# Fitting a nanobody to an acyl-CoA thioesterase

A protein surface made of strands and loops, with acidic side chains among its polar and aromatic ones, poses a chemical problem: a binder must cover it while replacing the hydrogen bonds that its polar groups make with water. Here that surface belongs to an acyl-CoA thioesterase from a candidate division Zixibacteria bacterium.

Target sequence: MYELDINIKLHETDAAGVLFFGNYFKLAHDTYEQYMQSIGFDFRYIIDKASYLILIVHAESDFHKPVYVGDAVRVTMSVEKIRHTSFELVYYVSHKNSQQEGNHFQSLPEGEYNVATVKTVHVVVDKESGKPTSLPDQLKAELEKLIQPA

Starting nanobody: QVQLVESGGGVVQTGDSLMLSCTVSGHTSSIYVTGWFRQTPRKQREFVAAINRSGSSAIYGNSVKGRFTVSRDNAKNMVYLRMNSLKPEDTAVYFCAVKLFSSTLTPLPIPYGYWGQGTQVTVSS

In silico complex, binder last:
């Protein structure tokens, strides 16, 4: 899995200091962008130079527990499925439950717990035709390393 | 949005059997895997078992394989853990948890988004 630690900022929250539901997709996408850069798939290069684009065509989320301004969360990204022209990513946003401090899982023991789950579907498209095209071989090879074992 | 309630815990003797139940309610359409975890007195969260939505596939933790069986009744929205040949080392709080969006069975706790409050099982020597 690929991981990113994020501190929740005030401007990402609503008036009650709770992370606005739409910003879970931003946290997921920040993790995805950092991963893609780490494997040599910089989005500036893709936009400016590549013959293809990678479009998000579907997104869904479930929000298990609220997250508050100033919280430190971890986003864990894995690959759920790879197809010829598309791939699916799942992100788990997690928070630590500590009995020494305030906690988000008051009835549960110490440990890290998922507070939100995000899924996105990505399609590789040819810039000129706008039609789906095969994943670049290097991208497919890197994504295969992140497939969650069955 | 999803609630899980464990039941069936208690105090039993070494060698006894016990069956735990997990009742799942609320918005269940995205739930694909139900798992059982346990927390020992040493505060280590341990994977016990997981079962897919259809009940066709299950995985078990090494410490319970051959002794415990996970099953489900989809008509009742219930998942069961049958625990046979109980040992003092099985003493723990047992939690059910559910994983969304994918049917991949996993022993890792982070993919599980909703957790029950737990039920105590105590196995006396």
């Amino acid at each position: 899995m690929y991981e990113l630690d994020i501190n929740i900022k005030l401007h990402e929250t609503d008036a009650a200091g709770v992370l606005f539901f739409g910003n879970y997709f931003k946290l997921a996408h920040d993790t995805y962008e950092q991963y893609m850069q780490s494997i040599g798939f910089d989005f500036r290069y893709i936009i400016d130079k590549a013959s293809y684009l990678i479009l998000i065509v579907h997104a869904e989320s479930d929000f298990h527990k609220p997250v508050y301004v100033g919280d430190a969360v971890r986003v864990t990204m894995s690959v759920e499925k790879i197809r010829h022209t598309s791939f699916e990513l799942v992100y788990y946003v997690s928070h630590k439950n500590s009995q020494q401090e305030g906690n988000h899982f008051q009835s549960l023991p110490e440990g890290e717990y998922n507070v939100a789950t995000v899924k996105t579907v990505h399609v590789v498209v040819d810039k000129e035709s706008g039609k789906p095209t095969s994943l670049p071989d290097q991208l497919k090879a890197e994504l295969e390393k992140l497939i969650q074992p069955a | 949005q999803v609630q899980l309630v464990e039941s069936g815990g208690g105090v039993v003797q070494t060698g006894d059997s016990l069956m735990l139940s997990c009742t799942v309610s609320g918005h269940t359409s995205s739930i694909y895997v139900t798992g059982w975890f346990r927390q020992t007195p040493r505060k280590q969260r341990e994977f016990v078992a997981a079962i897919n939505r259809s009940g066709s596939s299950a995985i078990y933790g090494n410490s319970v394989k051959g002794r415990f069986t996970v099953s489900r009744d989809n008509a009742k929205n219930m998942v069961y853990l049958r625990m046979n040949s109980l040992k003092p080392e099985d003493t723990a709080v047992y939690f059910c948890a559910v994983k969304l969006f994918s049917s991949t069975l996993t022993p890792l706790p982070i993919p599980y988004g909703y957790w029950g409050q737990g039920t105590q099982v105590t196995v006396s020597s």

All structures and effects on binding are a computational model's best guesses, not measurements. Numbering is sequential along each chain and follows no antibody scheme.

The starting binder engages the target through its third complementarity-determining loop (CDR3), assisted by framework residues. Each design is made from, and compared with, the best so far, called the baseline.

## F101K/L105M/Y112T

Binder Phe101 rests against target Glu60, Ser61, Thr117 and Lys119, while binder Leu105 and Tyr112 graze the target's C-terminus and Asn114, respectively. Consider F101K/L105M/Y112T, which is predicted to worsen binding greatly. No reliable complex emerges. Losing the aromatic ring is a plausible cause, though the changes cannot be separated.

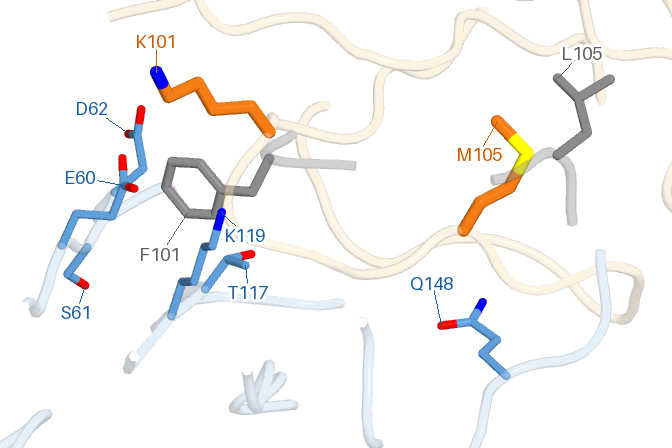
F101K and L105M laid onto the earlier pose, with old side chains gray, new ones orange, and target residues including Glu60, Thr117 and Lys119 blue. In every panel, a dashed line is a polar contact in that particular model; the discussion ignores those that don't recur across predictions.

## T104N/L108N/P111A

Binder Thr104 brushes target Glu80, binder Leu108 brushes target Met1, and binder Pro111 lies against target Tyr92. The T104N/L108N/P111A design is expected to bind more strongly, and it becomes the baseline. Asn104 hydrogen-bonds to Glu80, Ala111 keeps the Tyr92 contact, and binder Ile110 gains packing against target Tyr113. The amide, a suitable donor for a carboxylate, may contribute.

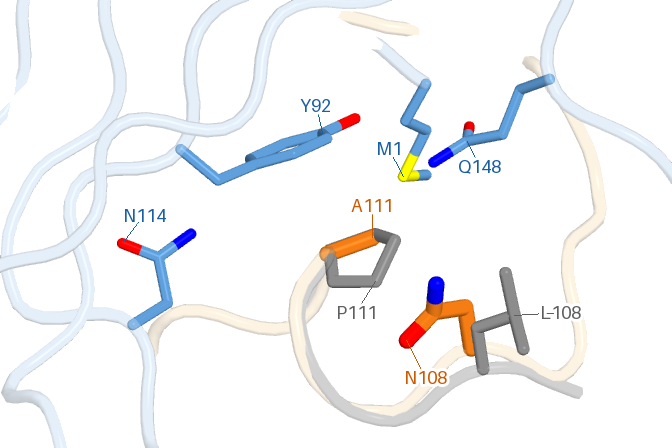
P111A and L108N with target Met1, Tyr92, Asn114 and Gln148.

## S102H/N104K/A111S

Binder Ser102 and Asn104 both hydrogen-bond to target Glu80, and binder Ala111 meets target Tyr92. Against the target, S102H/N104K/A111S is predicted to perform far worse than the baseline. Its placement is uncertain; larger side chains may fit poorly around Glu80.

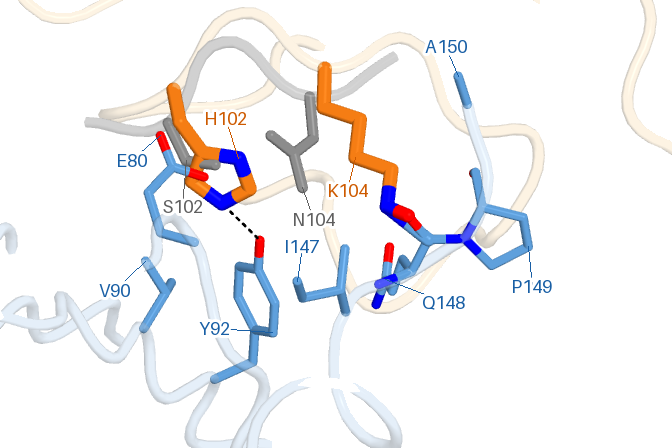
S102H and N104K with target Glu80, Val90, Tyr92 and the C-terminal residues.

## S102N/P107H/Y112L

The binder now receives S102N/P107H/Y112L. Its Ser102 bonds to target Glu80, its Pro107 has no lasting contact, and its Tyr112 skims target Asn114. The computed outcome for binding is a steep decline, with no dependable binding geometry. Another setback involving Ser102 suggests, without proving, that its small hydroxyl side chain matters.

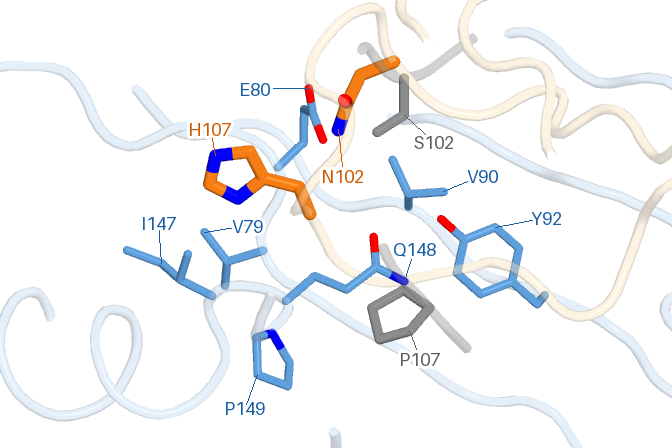
S102N and P107H laid onto the earlier pose, near target Glu80, Val90 and Tyr92.

## L105R/P107G/Y112F

Binder Leu105 and Tyr112 only graze target Ala150 and Asn114, respectively, and binder Pro107 has no steady partner. L105R/P107G/Y112F renders the binder much less potent in the prediction, and its position is unresolved. Such faint contacts do not explain the loss; altered loop shape might.

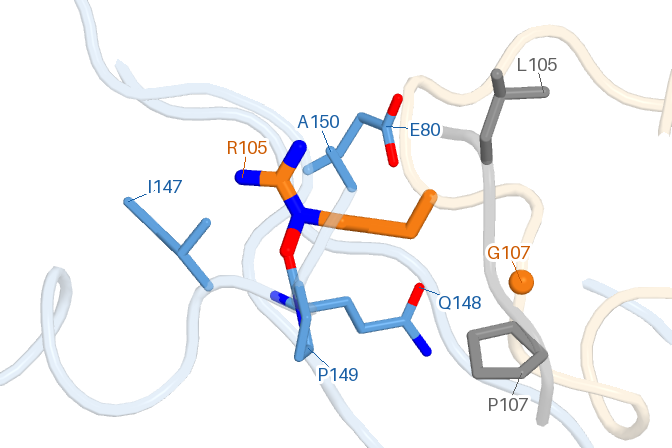
L105R and P107G with target Glu80 and Ile147 through Ala150.

## T106L/P107M/G113T

Binder Thr106, beside Pro107, leans on target Gln148, while binder Gly113 lightly meets target His64 and Asn114. In T106L/P107M/G113T, the modelled interaction is greatly weakened. No trustworthy arrangement results. Proline and glycine have unusual backbone preferences, so replacing them may distort CDR3.

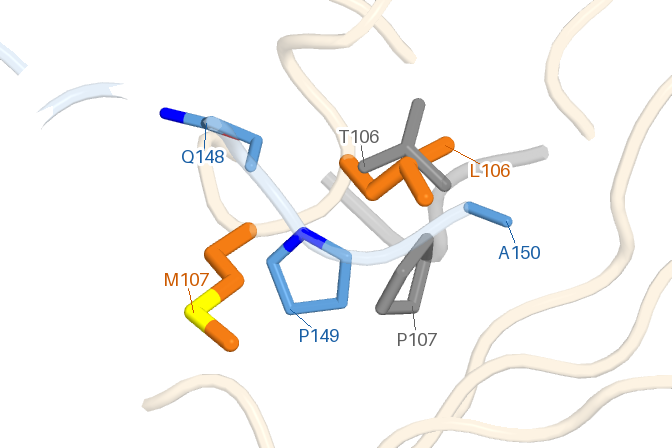
T106L and P107M with target Gln148, Pro149 and Ala150.

## K99T/P107V/G113N

Binder Pro107 and Gly113 change again, along with Lys99, which brushes target Tyr92 and Gln148. Consider the resulting K99T/P107V/G113N, which is expected to worsen binding sharply. Asn113 hydrogen-bonds to target His64 and Thr117, and Val107 reaches target Ala150. However, binder Leu100 loses its packing against target Asp62 and His64, as does binder Tyr114 against Asp62. The new contacts apparently displace more useful ones.

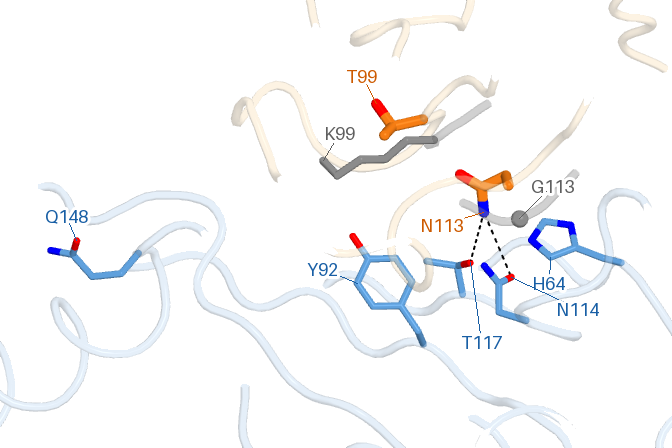
G113N and K99T with target His64, Tyr92, Asn114, Thr117 and Gln148.

## N104K/N108S

Binder Asn104 bonds to target Glu80, whereas binder Asn108 scarcely reaches target Met1. The N104K/N108S design is predicted to show weaker binding than the baseline. Lys104 only grazes Glu80, Ser108 has no stable contact, and binder Ile110 leaves target Tyr113. Opposite charges do not guarantee a salt bridge, and the lost hydrogen bond probably contributes.

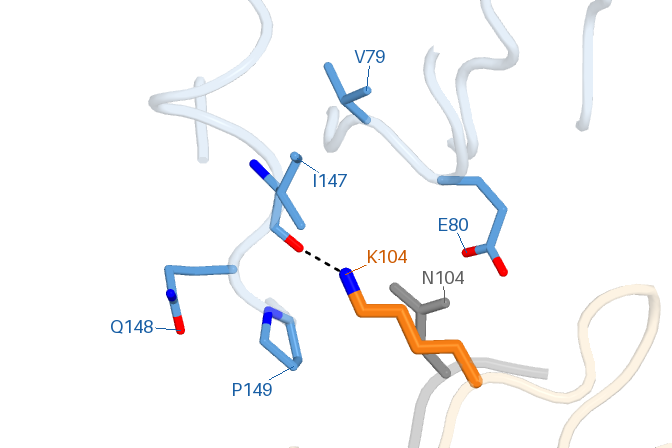
N104K with target Val79, Glu80, Ile147 and Gln148.

## L100I/N108R

Binder Leu100 sits against target Asp62 and His64, and binder Asn108 skims target Met1. L100I/N108R performs worse than the baseline in the prediction. Ile100 adds target Thr117 to its contacts, and Arg108 packs against Met1 and forms a salt bridge with target Glu3. Yet binder Ile110 and Trp115 lose target Tyr113, and binder Tyr114 stops packing against Asp62. These losses may outweigh the gains.

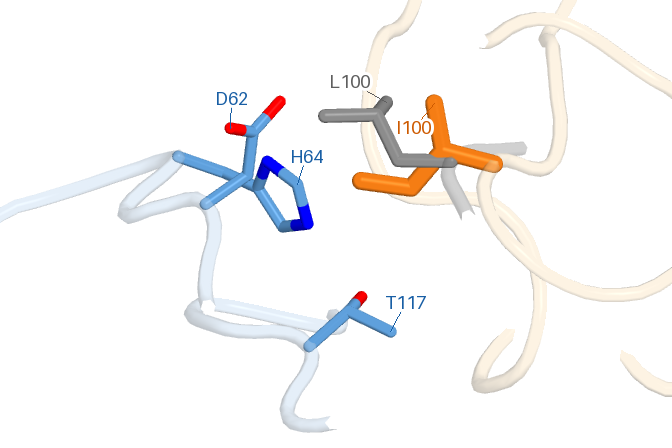
L100I with target Asp62, His64 and Thr117.

## F101Y/I110T/Y114S

The binder next receives F101Y/I110T/Y114S. Its Phe101 covers the target strands around Ser61 and Thr117, its Ile110 lies against target Ser94, Glu112 and Tyr113, and its Tyr114 hydrogen-bonds to target Asp62 and His64. The predicted outcome is a large decline in binding, with no credible complex. Each change adds polarity or removes bulk at a packed position, so any could be responsible.

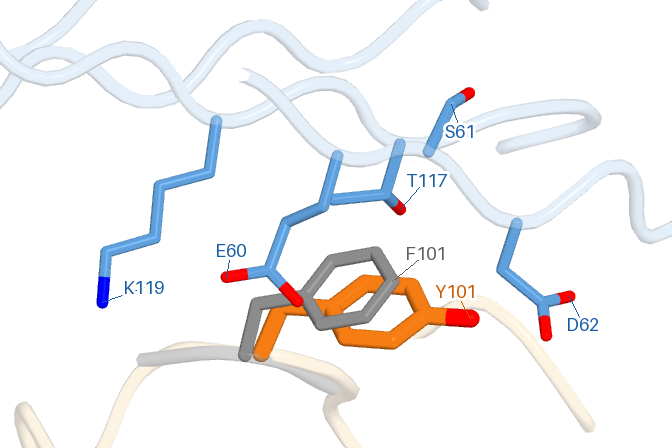
F101Y laid onto the earlier pose, with target Glu60, Ser61, Asp62, Thr117 and Lys119.

## S103D/T106G

Binder Ser103 hydrogen-bonds through its backbone to target Glu80, and binder Thr106 rests on target Gln148. S103D/T106G is predicted to render the binder more potent, and both changes join the baseline. Asp103 keeps the backbone bond, although its negative charge lies near Glu80. Gly106 only brushes the target's tail, while binder Asn104 now packs against Gln148 and bonds to its backbone. Glycine may let the loop settle enough to offset the repulsion.

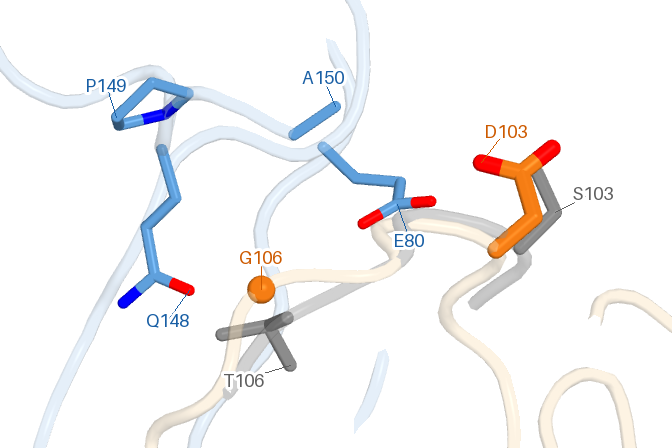
S103D and T106G with target Glu80, Gln148, Pro149 and Ala150.

## I31T/L100P/L105P

Binder Leu100 contacts target Asp62 and His64; binder Ile31, in CDR1, and Leu105 have no steady partners. In I31T/L100P/L105P, the modelled interaction is preserved at about the same strength, so the baseline stays. Pro100 shifts to target Thr117, while Thr31 and Pro105 remain unengaged. Binder Asn104 trades its bond to target Gln148 for bonds to target Glu80, and binder Ile110 trades target Ser94 for Thr76. The exchanges seem to cancel.

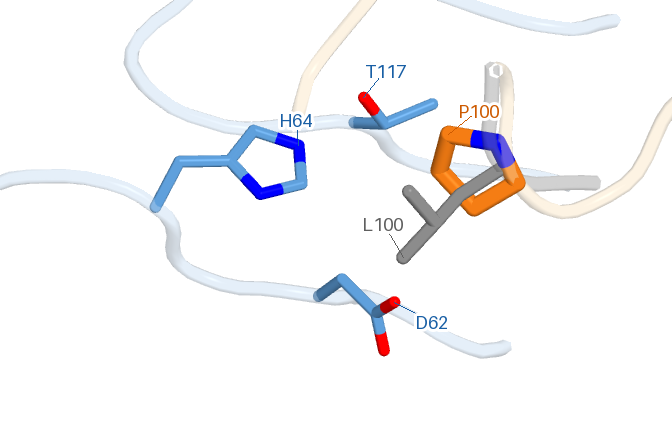
L100P with target Asp62, His64 and Thr117.

## R53W/L100P

Binder Arg53, in CDR2, makes no lasting contact, and binder Leu100 still meets target Asp62 and His64. Consider R53W/L100P, which is expected to worsen binding. Pro100 touches target His64 and Thr117, binder Ser30 gains a hydrogen bond to Asp62, and Trp53 finds no partner. These contacts leave the decline unexplained.

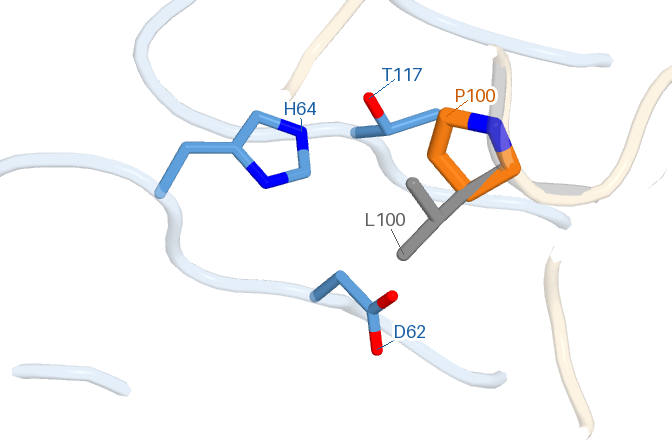
L100P beside target Asp62, His64 and Thr117.

## T28I/R53W/L100P

The same pair is now combined with a change at binder Thr28, a CDR1 residue without steady target contact. T28I/R53W/L100P is predicted to show much weaker binding than the baseline. Pro100 lies against target Asp62 and His64, but binder Ser102 and Asp103 lose their hydrogen bonds to target Glu80, and binder Asn104 its bond to target Gln148. That disruption is the likely cost, and appears indirect, since neither Ile28 nor Trp53 engages the target.

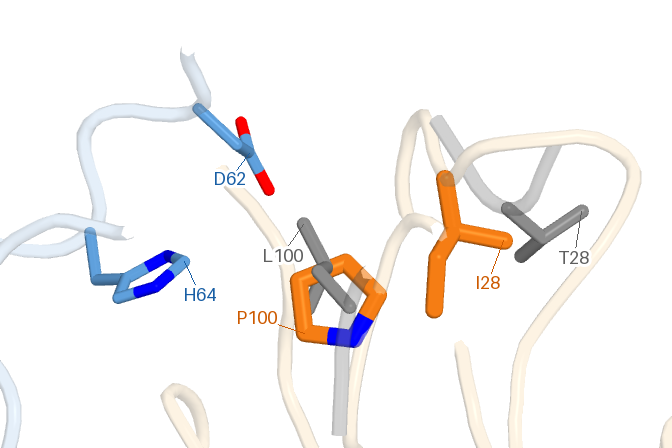
L100P and T28I with target Asp62 and His64.

## T28I/L100P/L105P

Of binder Thr28, Leu100 and Leu105, only Leu100 has steady partners, target Asp62 and His64. Against the target, T28I/L100P/L105P is predicted to perform better than the baseline, and it is kept. Pro100 rests on target Thr117, and Pro105 grazes target Pro149. Binder Asn104 leaves target Gln148 to bond with both the backbone and side chain of target Glu80, which the charge of binder Asp103 no longer crowds.

The prolines may hold the loop in a favorable shape. Still, I31T/L100P/L105P rearranges similarly without a gain, and Ile28 has no steady contact, so the contacts do not settle why the two differ.

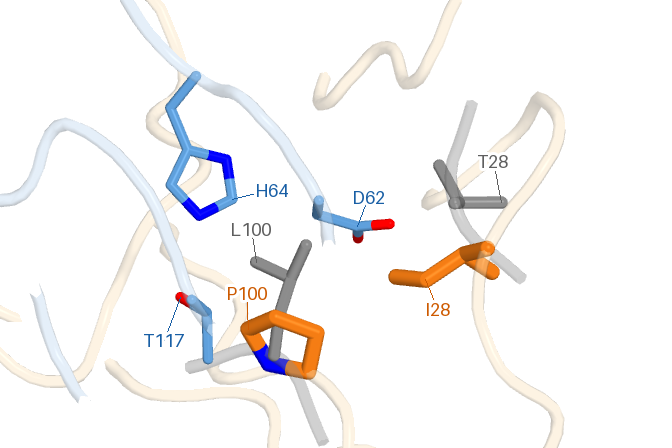
L100P and T28I with target Asp62, His64 and Thr117.

## What the target wants from a binder

The best design overall carries T28I/L100P/S103D/T104N/L105P/T106G/L108N/P111A. Its interface is modelled with confidence, and its predicted binding is far better than that of the start.

Final sequence: QVQLVESGGGVVQTGDSLMLSCTVSGHISSIYVTGWFRQTPRKQREFVAAINRSGSSAIYGNSVKGRFTVSRDNAKNMVYLRMNSLKPEDTAVYFCAVKPFSDNPGPNPIAYGYWGQGTQVTVSS

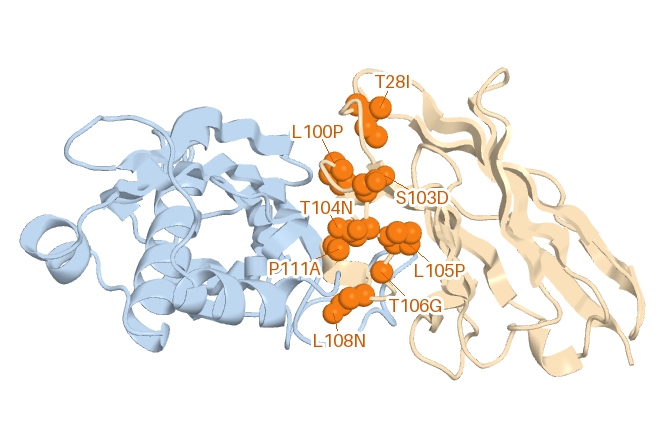
The whole final complex, with the target pale blue, the binder pale orange, and side chains that differ from the start as orange spheres.

The predictions favor an interface carried by CDR3. An aromatic Phe101 covers the target strands at Glu60 to Asp62, Thr117 and Lys119, and binder Tyr114 packs against target Asp62 and His64 while hydrogen-bonding to the former. Nonpolar binder Ile110 and small Ala111 rest against target Glu112 and Tyr92, respectively. Target Glu80 appears best served by compact, neutral donors: binder Ser102, Asn104 and the backbone of residue 103. Prolines at binder positions 100 and 105 and glycine at 106 suit this arrangement, though none is tested alone.

The predictions disfavor designs with lysine at binder position 104, larger residues at 102, tryptophan at 53, or replacements for Phe101. They also disfavor those that replace binder Pro107, Tyr112 or Gly113, which may shape the loop despite having little contact. These cautions all come from combined changes, but together they favor preserving the Glu80 hydrogen bonds and the aromatic packing over adding contacts at their expense.